# Substitutions in a minibinder against 4-amino-4-deoxychorismate lyase

The target is 4-amino-4-deoxychorismate lyase from Muribaculaceae.

Target sequence: MFIETIRYENGMFHLLDMHQRRMLDTVTEVYGGGGCKMPLLSEVLAGPDVARLLPALNAGVCKCRVTYDTEIRKVELEPYSPRIVKSLRVVTPDSCPDYRFKYADRFALDALSGLRRGCDEIIIVRDGLVTDTSYSNLLFRAGDRLLTPRTPLLGGVMRRHLIESGVAVCCDITAEDILPGNRHGITEVYLINAMLPPGTVPPIRLSDVIC

Starting binder sequence: SEKEAEFERLKKKFSPAVQTGLIAVAEDSGYEKAIAMIKEALAAGDGADPKAIELIRKFLKENLGIDNDYF

Predicted starting complex, target first:
Amino acid sequence: MFIETIRYENGMFHLLDMHQRRMLDTVTEVYGGGGCKMPLLSEVLAGPDVARLLPALNAGVCKCRVTYDTEIRKVELEPYSPRIVKSLRVVTPDSCPDYRFKYADRFALDALSGLRRGCDEIIIVRDGLVTDTSYSNLLFRAGDRLLTPRTPLLGGVMRRHLIESGVAVCCDITAEDILPGNRHGITEVYLINAMLPPGTVPPIRLSDVIC
Amino acid sequence: SEKEAEFERLKKKFSPAVQTGLIAVAEDSGYEKAIAMIKEALAAGDGADPKAIELIRKFLKENLGIDNDYF
């Protein structure tokens, strides 16, 4: 069982092409085929059942969750306010969860979040390389460049969009690379996912990244 | 040290994800709390891992404010 989390804002579902691609890729890889039999998200989300779920006062951002396996099983909408994260703890677990696909079961990631030691969130290091937080990919400002880890835990749709549009550059990033004086000149961290385009929430300064 | 050694031995009876959760309990509330949680889970016999997951999920939500739906 897998999920797609889709941003709804100003009457529009955002990045549907990226969400469609990930859903088809997941079904194909996990179930050995049948991705082409999945419905178009654009058609499903335009249907009357979804229209009935939209808030009457739809002035804000909504989170749309699509739960699926080989079929779409559930579509849910709810108002969304982003969590503000001001501090990050670097964690290097002995065993990282296999999160290559956006599983509906998040227990392993929630357990890792428990290691935050008073910080708001975690940065996960795997095999010496920075990957993700518990709920987002990472984007790092280095002067005029925006860097993202080459090997995330999850191929997020916002991350994919920023790479394909030429906004972000993939880079191997170590735990030492996110400390003051790092070799890349990194100064700020952005948490990015489908609900969090860059600039939606304030970036986090490297002085607020705790090892 | 004796509690830490006992915790390290007992937690290895569980899956890697459960072990991570137990470390989070120990870091937040101490080894005695984590060991008590392990013993409650082991009392479930063949259901020890599902029971541990249940106890850890409740702890994460109630003590750390961690809920399933951050995406």

All structures and outcomes here come from computational prediction and may not reflect real binding.

## Glu27Asn/Ile53Phe/Arg57Glu/Asp69Met

In the starting binder, our baseline, Glu27 forms salt bridges with target Arg89 and Arg117, and Arg57 with target Asp105 and Asp110. Binder Ile53 rests on target Phe107, and Asp69 grazes target Lys63 and Arg65. Is this variant affinity-enhancing, affinity-reducing or neutral?

Prediction: Strongly affinity-reducing. No reliable pose emerges. An acid facing the target's aspartates may be repelled, but no substitution is isolated.

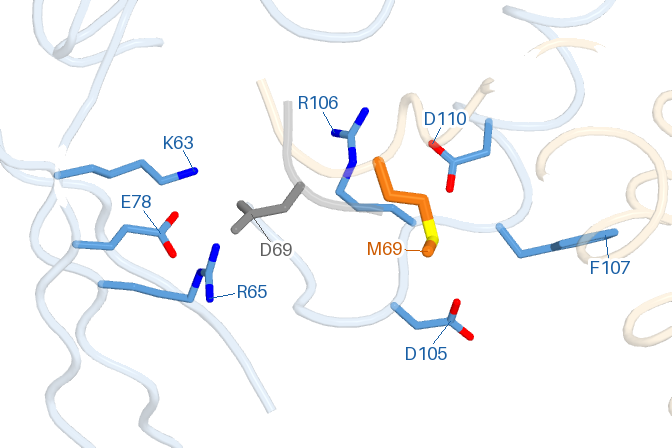
Asp69Met overlaid on the baseline pose near target Lys63 and Arg65, with the old side chain gray, the new one orange and target residues blue. The close-ups each come from a single predicted structure, whose polar contacts are dashed; the text goes by what most predictions agree on, which may be fewer bonds.

## Gly21Val/Glu27Trp/Ile56Phe/Asp69Trp

Binder Gly21 skims target Ala111, and Ile56 lies against target Phe107. Glu27 and Asp69 also change again. How does this variant fare against the baseline?

Prediction: It fares far worse. Its placement is uncertain. Every new side chain is larger, so crowding is plausible.

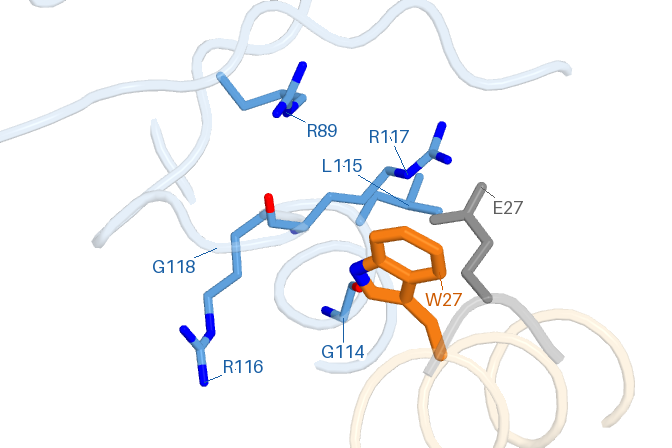
Glu27Trp near target Arg89, Leu115 and Arg117.

## Ile56Leu/Arg57Met/Leu60Lys/Tyr70Arg

In the binder's fourth helix, Ile56 and Arg57 meet target Phe107, and Leu60 meets target Asp110. Tyr70, in the tail, touches target Arg83 and Tyr135. Is the target held more firmly after these substitutions?

Prediction: No, far less firmly. The binder finds no convincing position. Methionine cannot make Arg57's salt bridges, one possible cause among several.

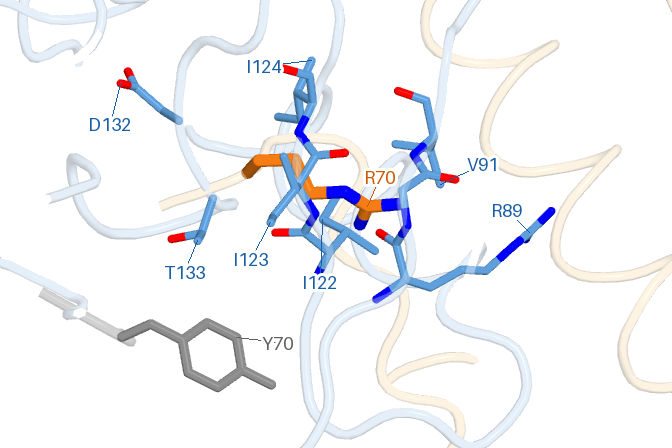
Tyr70Arg overlaid on the baseline pose, with target Arg89, Ile122 and Asp132.

## Ala17Asp/Ile56Leu/Arg57Tyr/Leu64Gln

Binder Ala17 sits against target Phe107 and Ala108, near the binder's Ile56 and Arg57 contacts. Leu64 covers target Gly114 and makes a backbone hydrogen bond to target Arg116. Would you class this variant as enhancing, reducing or neutral for affinity?

Prediction: Strongly affinity-reducing. The pose shifts, and binder Asp17 lies near the like-charged target Asp105. Binder Tyr57 hydrogen-bonds to that aspartate in place of the salt bridges, while Thr20 and Ile23 lose their hold on target Ala111, Leu112 and Leu115. The new polar contacts apparently cannot make up for these losses.

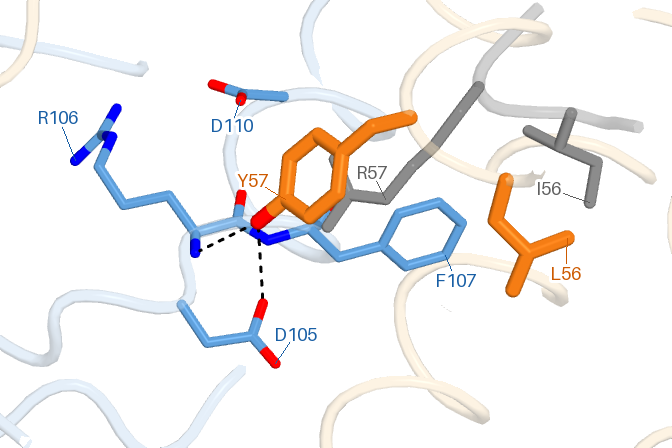
Arg57Tyr and Ile56Leu with target Asp105, Arg106, Phe107 and Asp110.

## Glu27Lys

Only Glu27 changes, the acid in the binder's second helix that pairs with target Arg89 and Arg117. How does the variant compare with the baseline?

Prediction: It fares far worse. No dependable pose is found. Lysine probably turns attraction to those arginines into repulsion.

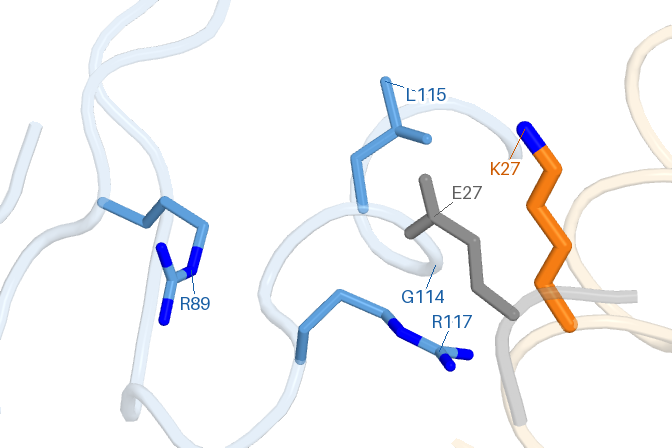
Glu27Lys with target Arg89 and Arg117.

## Val18Ile/Glu27Asn/Ile56Arg/Asp67Gln

Binder Val18 brushes target Phe107, which Ile56 contacts more fully. Asp67 grazes target Asp110, and Glu27 pairs with the target arginines. Does this variant grip more firmly than the baseline?

Prediction: No, far less firmly. The complex is poorly defined. Arginine may be ill suited to a nonpolar contact, though its effect cannot be separated here.

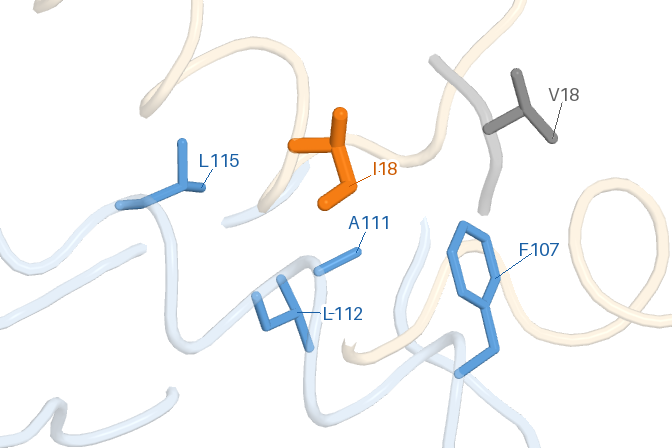
Val18Ile overlaid on the baseline pose, with target Phe107, Ala111 and Leu112.

## Gly21Ile

Binder Gly21, in the second helix, makes only glancing contact with target Ala111. Does isoleucine enhance affinity, reduce it or leave it alone?

Prediction: It reduces affinity sharply. The binder has no trustworthy placement. Glycine probably lets the helices approach closely, so a faint contact need not mean spare room.

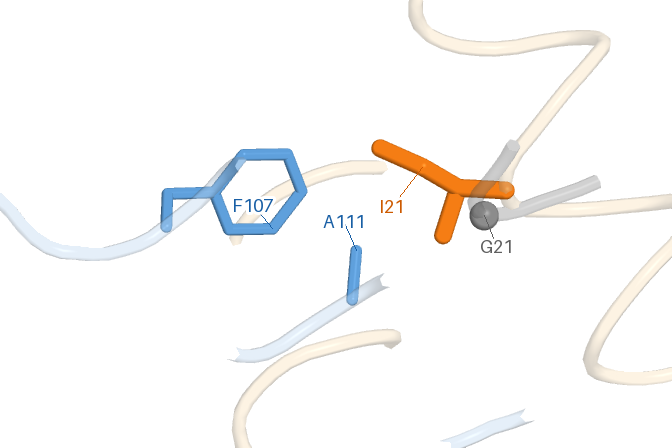
Gly21Ile with target Phe107 and Ala111.

## Leu60Tyr

Binder Leu60 leans against Asp110 in the target's helix. How does tyrosine fare in its place?

Prediction: It fares far worse. The docking becomes uncertain. A long, rigid ring with a polar tip may not fit where leucine does.

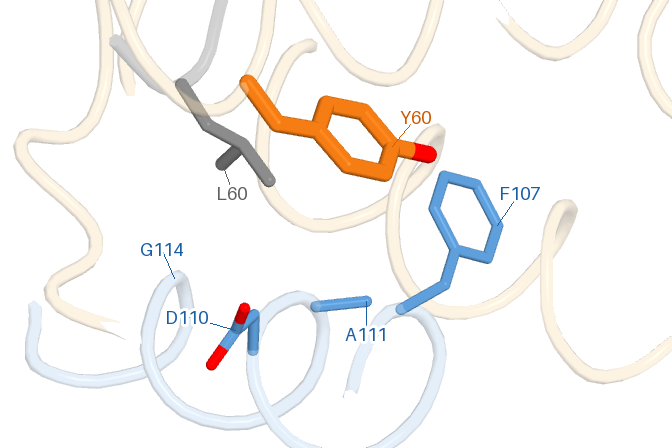
Leu60Tyr with target Phe107, Asp110, Ala111 and Gly114.

## Phe71Ser

Phe71, the binder's last residue, touches target Lys102, Arg106 and Tyr135. Does serine leave the target more firmly bound?

Prediction: Yes, more firmly. Ser71 keeps only the contact with target Tyr135, and binder Arg57 loses its salt bridge to target Asp110. These contacts do not explain the gain, although a small polar residue may suit an exposed chain end. This variant becomes the baseline.

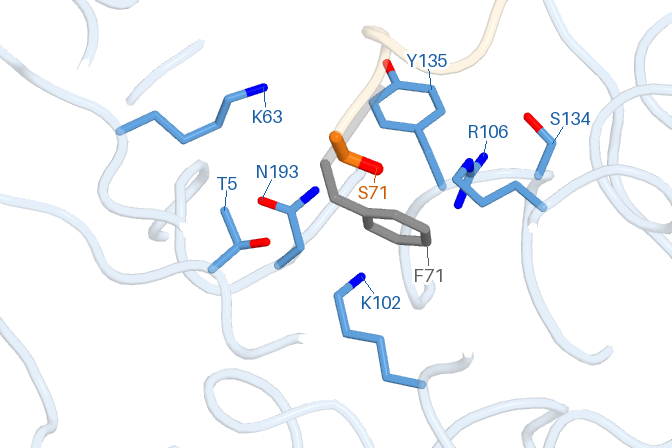
Phe71Ser with target Lys102, Arg106 and Tyr135.

## Gly21Val/Ile56Gln/Leu60Arg/Ile66Phe

Binder Gly21, Ile56 and Leu60 face target Ala111, Phe107 and Asp110, respectively. Binder Ile66, in the tail, lies against target Asp110 and Ser113. Is the variant affinity-enhancing, affinity-reducing or neutral?

Prediction: Strongly affinity-reducing. No clear arrangement emerges. Valine may crowd position 21, as isoleucine seems to, while nonpolar contacts at 56 and 60 turn polar.

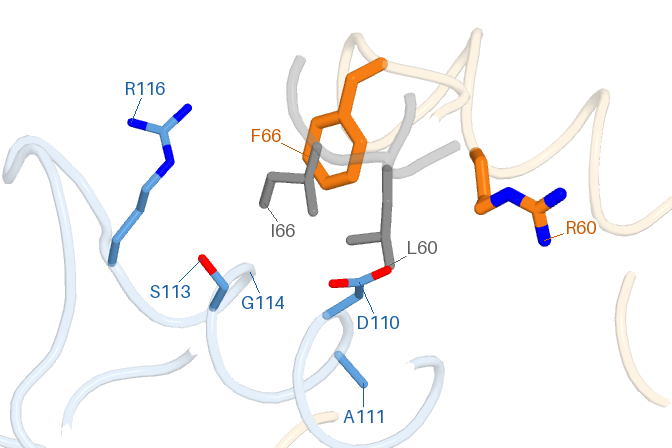
Ile66Phe and Leu60Arg overlaid on the baseline pose, with target Asp110, Ser113 and Gly114.

## Lys33Glu/Asp67Asn/Asn68Asp/Ser71Tyr

Binder Lys33 has no lasting target contact. In the tail, Asp67 grazes target Asp110, Asn68 grazes target Arg106 and Asp110, and Ser71 touches target Tyr135. How does this variant compare with the baseline?

Prediction: It fares about equally. Binder Glu33 and Asn67 make no stable contact, Asp68 keeps its light ones, and Tyr71 only skims target Lys63, Arg65 and Tyr135. These peripheral positions seem tolerant, and a ring at 71 is not necessarily harmful. The baseline stays.

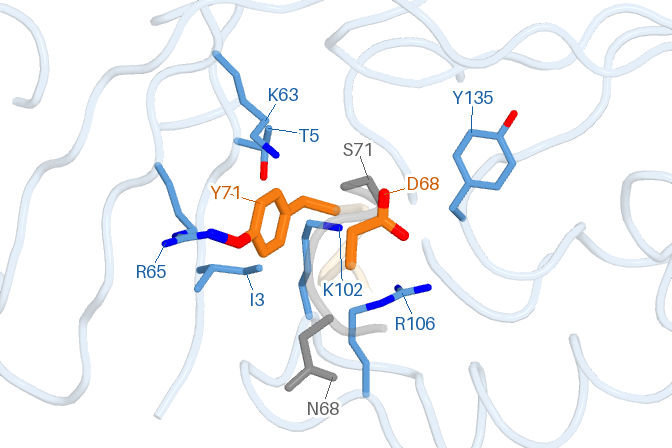
Ser71Tyr and Asn68Asp with target Lys63, Arg65, Arg106 and Tyr135.

## Ala24Ser

Binder Ala24, in the second helix, sits directly against target Gly114. Is the target held more firmly with serine here?

Prediction: No, far less firmly. No reliable pose remains. Even a hydroxyl may be costly in a tight contact that shields it from water.

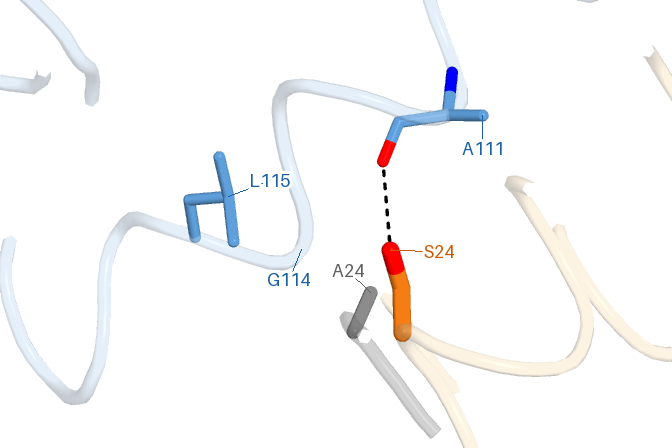
Ala24Ser with target Ala111, Gly114 and Leu115.

## Ile56Tyr

Binder Ile56 is among the side chains gathered around target Phe107. How would you classify tyrosine here: enhancing, reducing or neutral?

Prediction: Strongly affinity-reducing. The binder's position is unresolved. Aromatic rings can stack favorably, but this site probably depends on isoleucine's compact, branched shape.

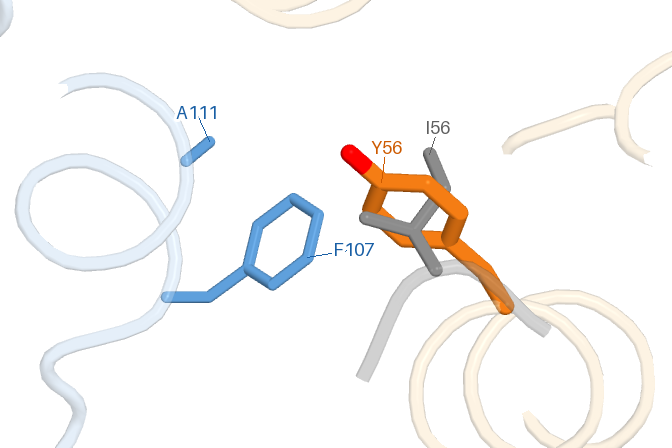
Ile56Tyr overlaid on the baseline pose, with target Phe107 and Ala111.

## Val18Ala/Gly21Tyr/Ala24Pro/Tyr70Phe

In this baseline, binder Val18 rests on target Phe107, Gly21 skims target Ala111, and Ala24 meets target Gly114. Tyr70 has no persistent target contact. How does this variant fare?

Prediction: It fares far worse. The complex has no well-defined pose. Tyrosine could crowd position 21 and proline could distort the helix, but neither is tested alone.

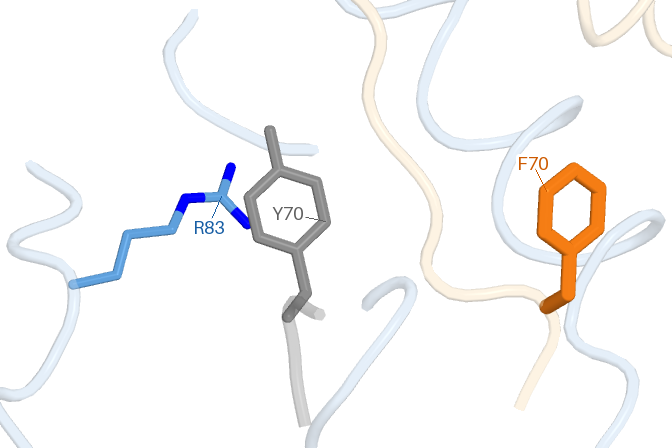
Tyr70Phe overlaid on the baseline pose near target Arg83.

## Ala24Ile

We return to binder Ala24 and its contact with target Gly114. Does a larger nonpolar side chain give a firmer hold?

Prediction: No, a far weaker one. Ile24 touches target Gly114 and Leu115, and binder Asp69 gains salt bridges to target Lys63 and Arg65 while nearing the like-charged target Glu78. However, binder Ile23, Leu60 and Leu64 lose their contacts with target Leu115, Asp110 and Gly114, respectively. Isoleucine probably wedges the surfaces apart. Together with serine, it suggests room for little beyond a methyl group.

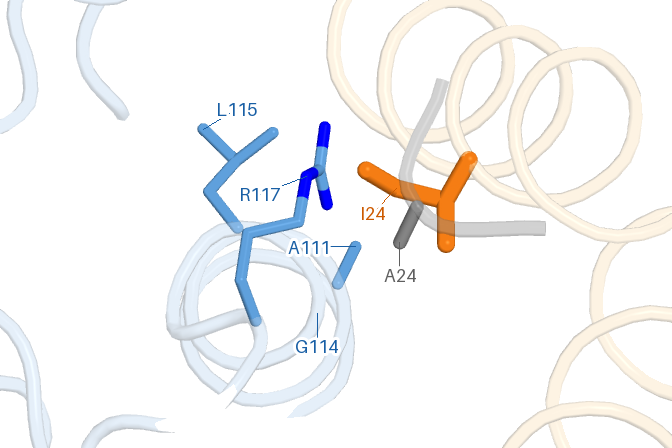
Ala24Ile with target Ala111, Gly114 and Leu115.

## Glu27Trp

Binder Glu27 still forms salt bridges with target Arg89 and Arg117. Is tryptophan, on its own, affinity-enhancing, affinity-reducing or neutral?

Prediction: Roughly neutral. Trp27 lies against target Leu115 and Arg117. Binder Asp69 gains a salt bridge to target Lys63, and Tyr70 reaches target Arg106. The ring's packing may offset the lost charge pairing without the repulsion lysine would bring. The baseline is unchanged.

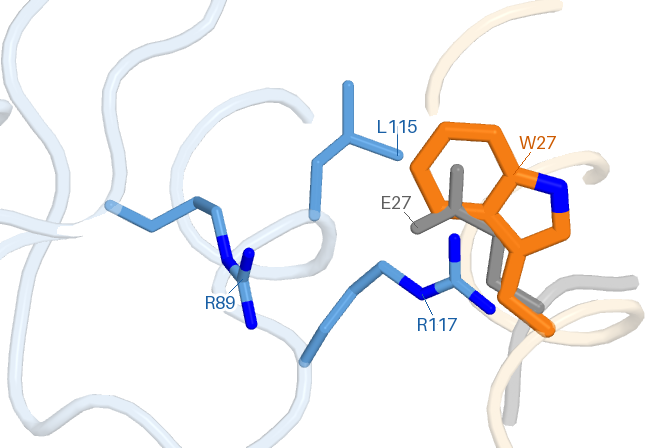
Glu27Trp with target Arg89, Leu115 and Arg117.

## Glu8Leu/Gly47Lys/Pro50Lys/Asn68Gln

Binder Glu8 in the first helix, Gly47 in a loop and Pro50 in the fourth helix make no lasting target contact. Asn68 brushes target Arg106 and Asp110. How does this variant compare with the baseline?

Prediction: It fares better. Gln68 keeps the same light contacts, the other new residues stay clear of the target, and binder Arg57 regains its salt bridge to target Asp110. The effect may be indirect, through the binder's fold or overall charge, and no single substitution can be credited. All four carry forward into the new baseline.

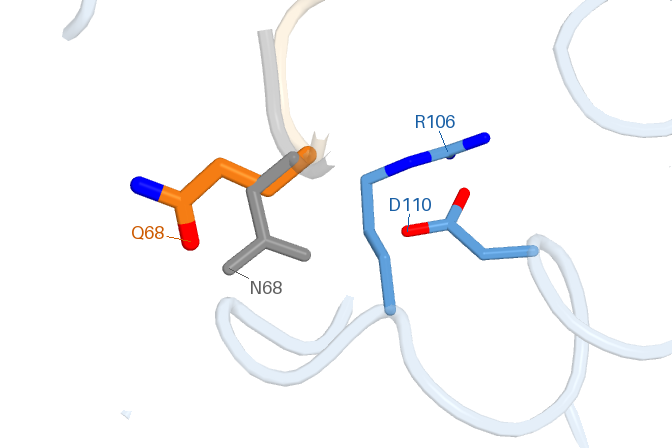
Asn68Gln with target Arg106 and Asp110.

## Ile23Val/Ala24Phe/Glu27Ala/Ile56Val

Binder Ile23 contacts target Leu115, Ala24 meets target Gly114, Glu27 pairs with the target arginines, and Ile56 touches target Phe107. Does this variant bind more firmly than the baseline?

Prediction: No, far less firmly. It finds no credible pose. Phenylalanine probably overfills position 24, while the other substitutions shorten side chains that reach the target.

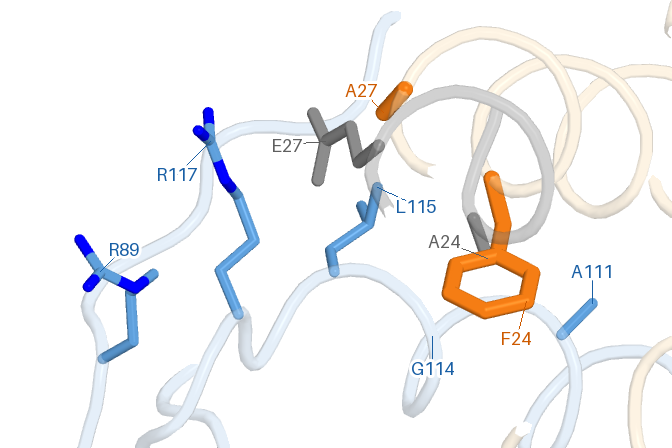
Ala24Phe and Glu27Ala with target Arg89, Gly114, Leu115 and Arg117.

## The final design and what the target asks of a binder

The best design carries Glu8Leu/Gly47Lys/Pro50Lys/Asn68Gln/Phe71Ser. It is predicted to bind far better than the start, with a confidently modelled interface.

Final binder sequence: SEKEAEFLRLKKKFSPAVQTGLIAVAEDSGYEKAIAMIKEALAAGDKADKKAIELIRKFLKENLGIDQDYS

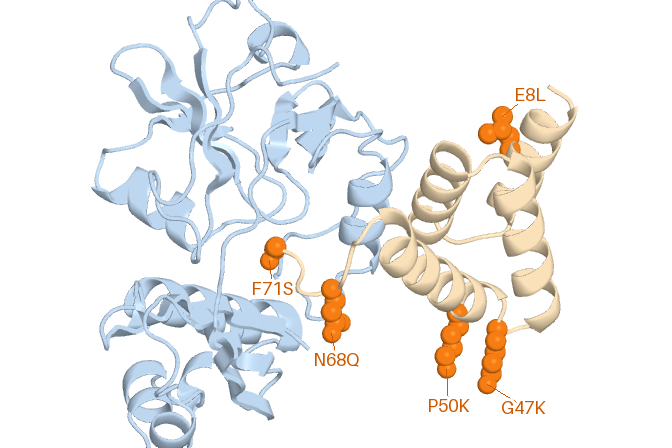
The final complex, with the target pale blue, the binder pale orange and side chains that differ from the start as orange spheres.

The predictions favor a close, largely nonpolar fit along the target helix from Phe107 to Leu115. Binder Ala17, Val18, Ile53 and Ile56 surround target Phe107, while binder Thr20 and Ile23 meet target Leu115. Binder Leu60, Leu64 and Ile66 cover target Asp110, Ser113 and Gly114. The closest approach seems to need glycine at binder position 21 and alanine at 24.

Around this core, the models favor complementary charge. Binder Arg57 pairs with target Asp105 and Asp110, though it is never changed alone. Binder Glu27 pairs with target Arg89 and Arg117, and tryptophan serves about as well there.

The predictions argue against a positive charge at binder position 27, added bulk at 21 or 24, a hydroxyl at 24, and tyrosine at 56 or 60. They favor leaving this core intact and varying the tail and the positions away from the target, where the computed gains arise.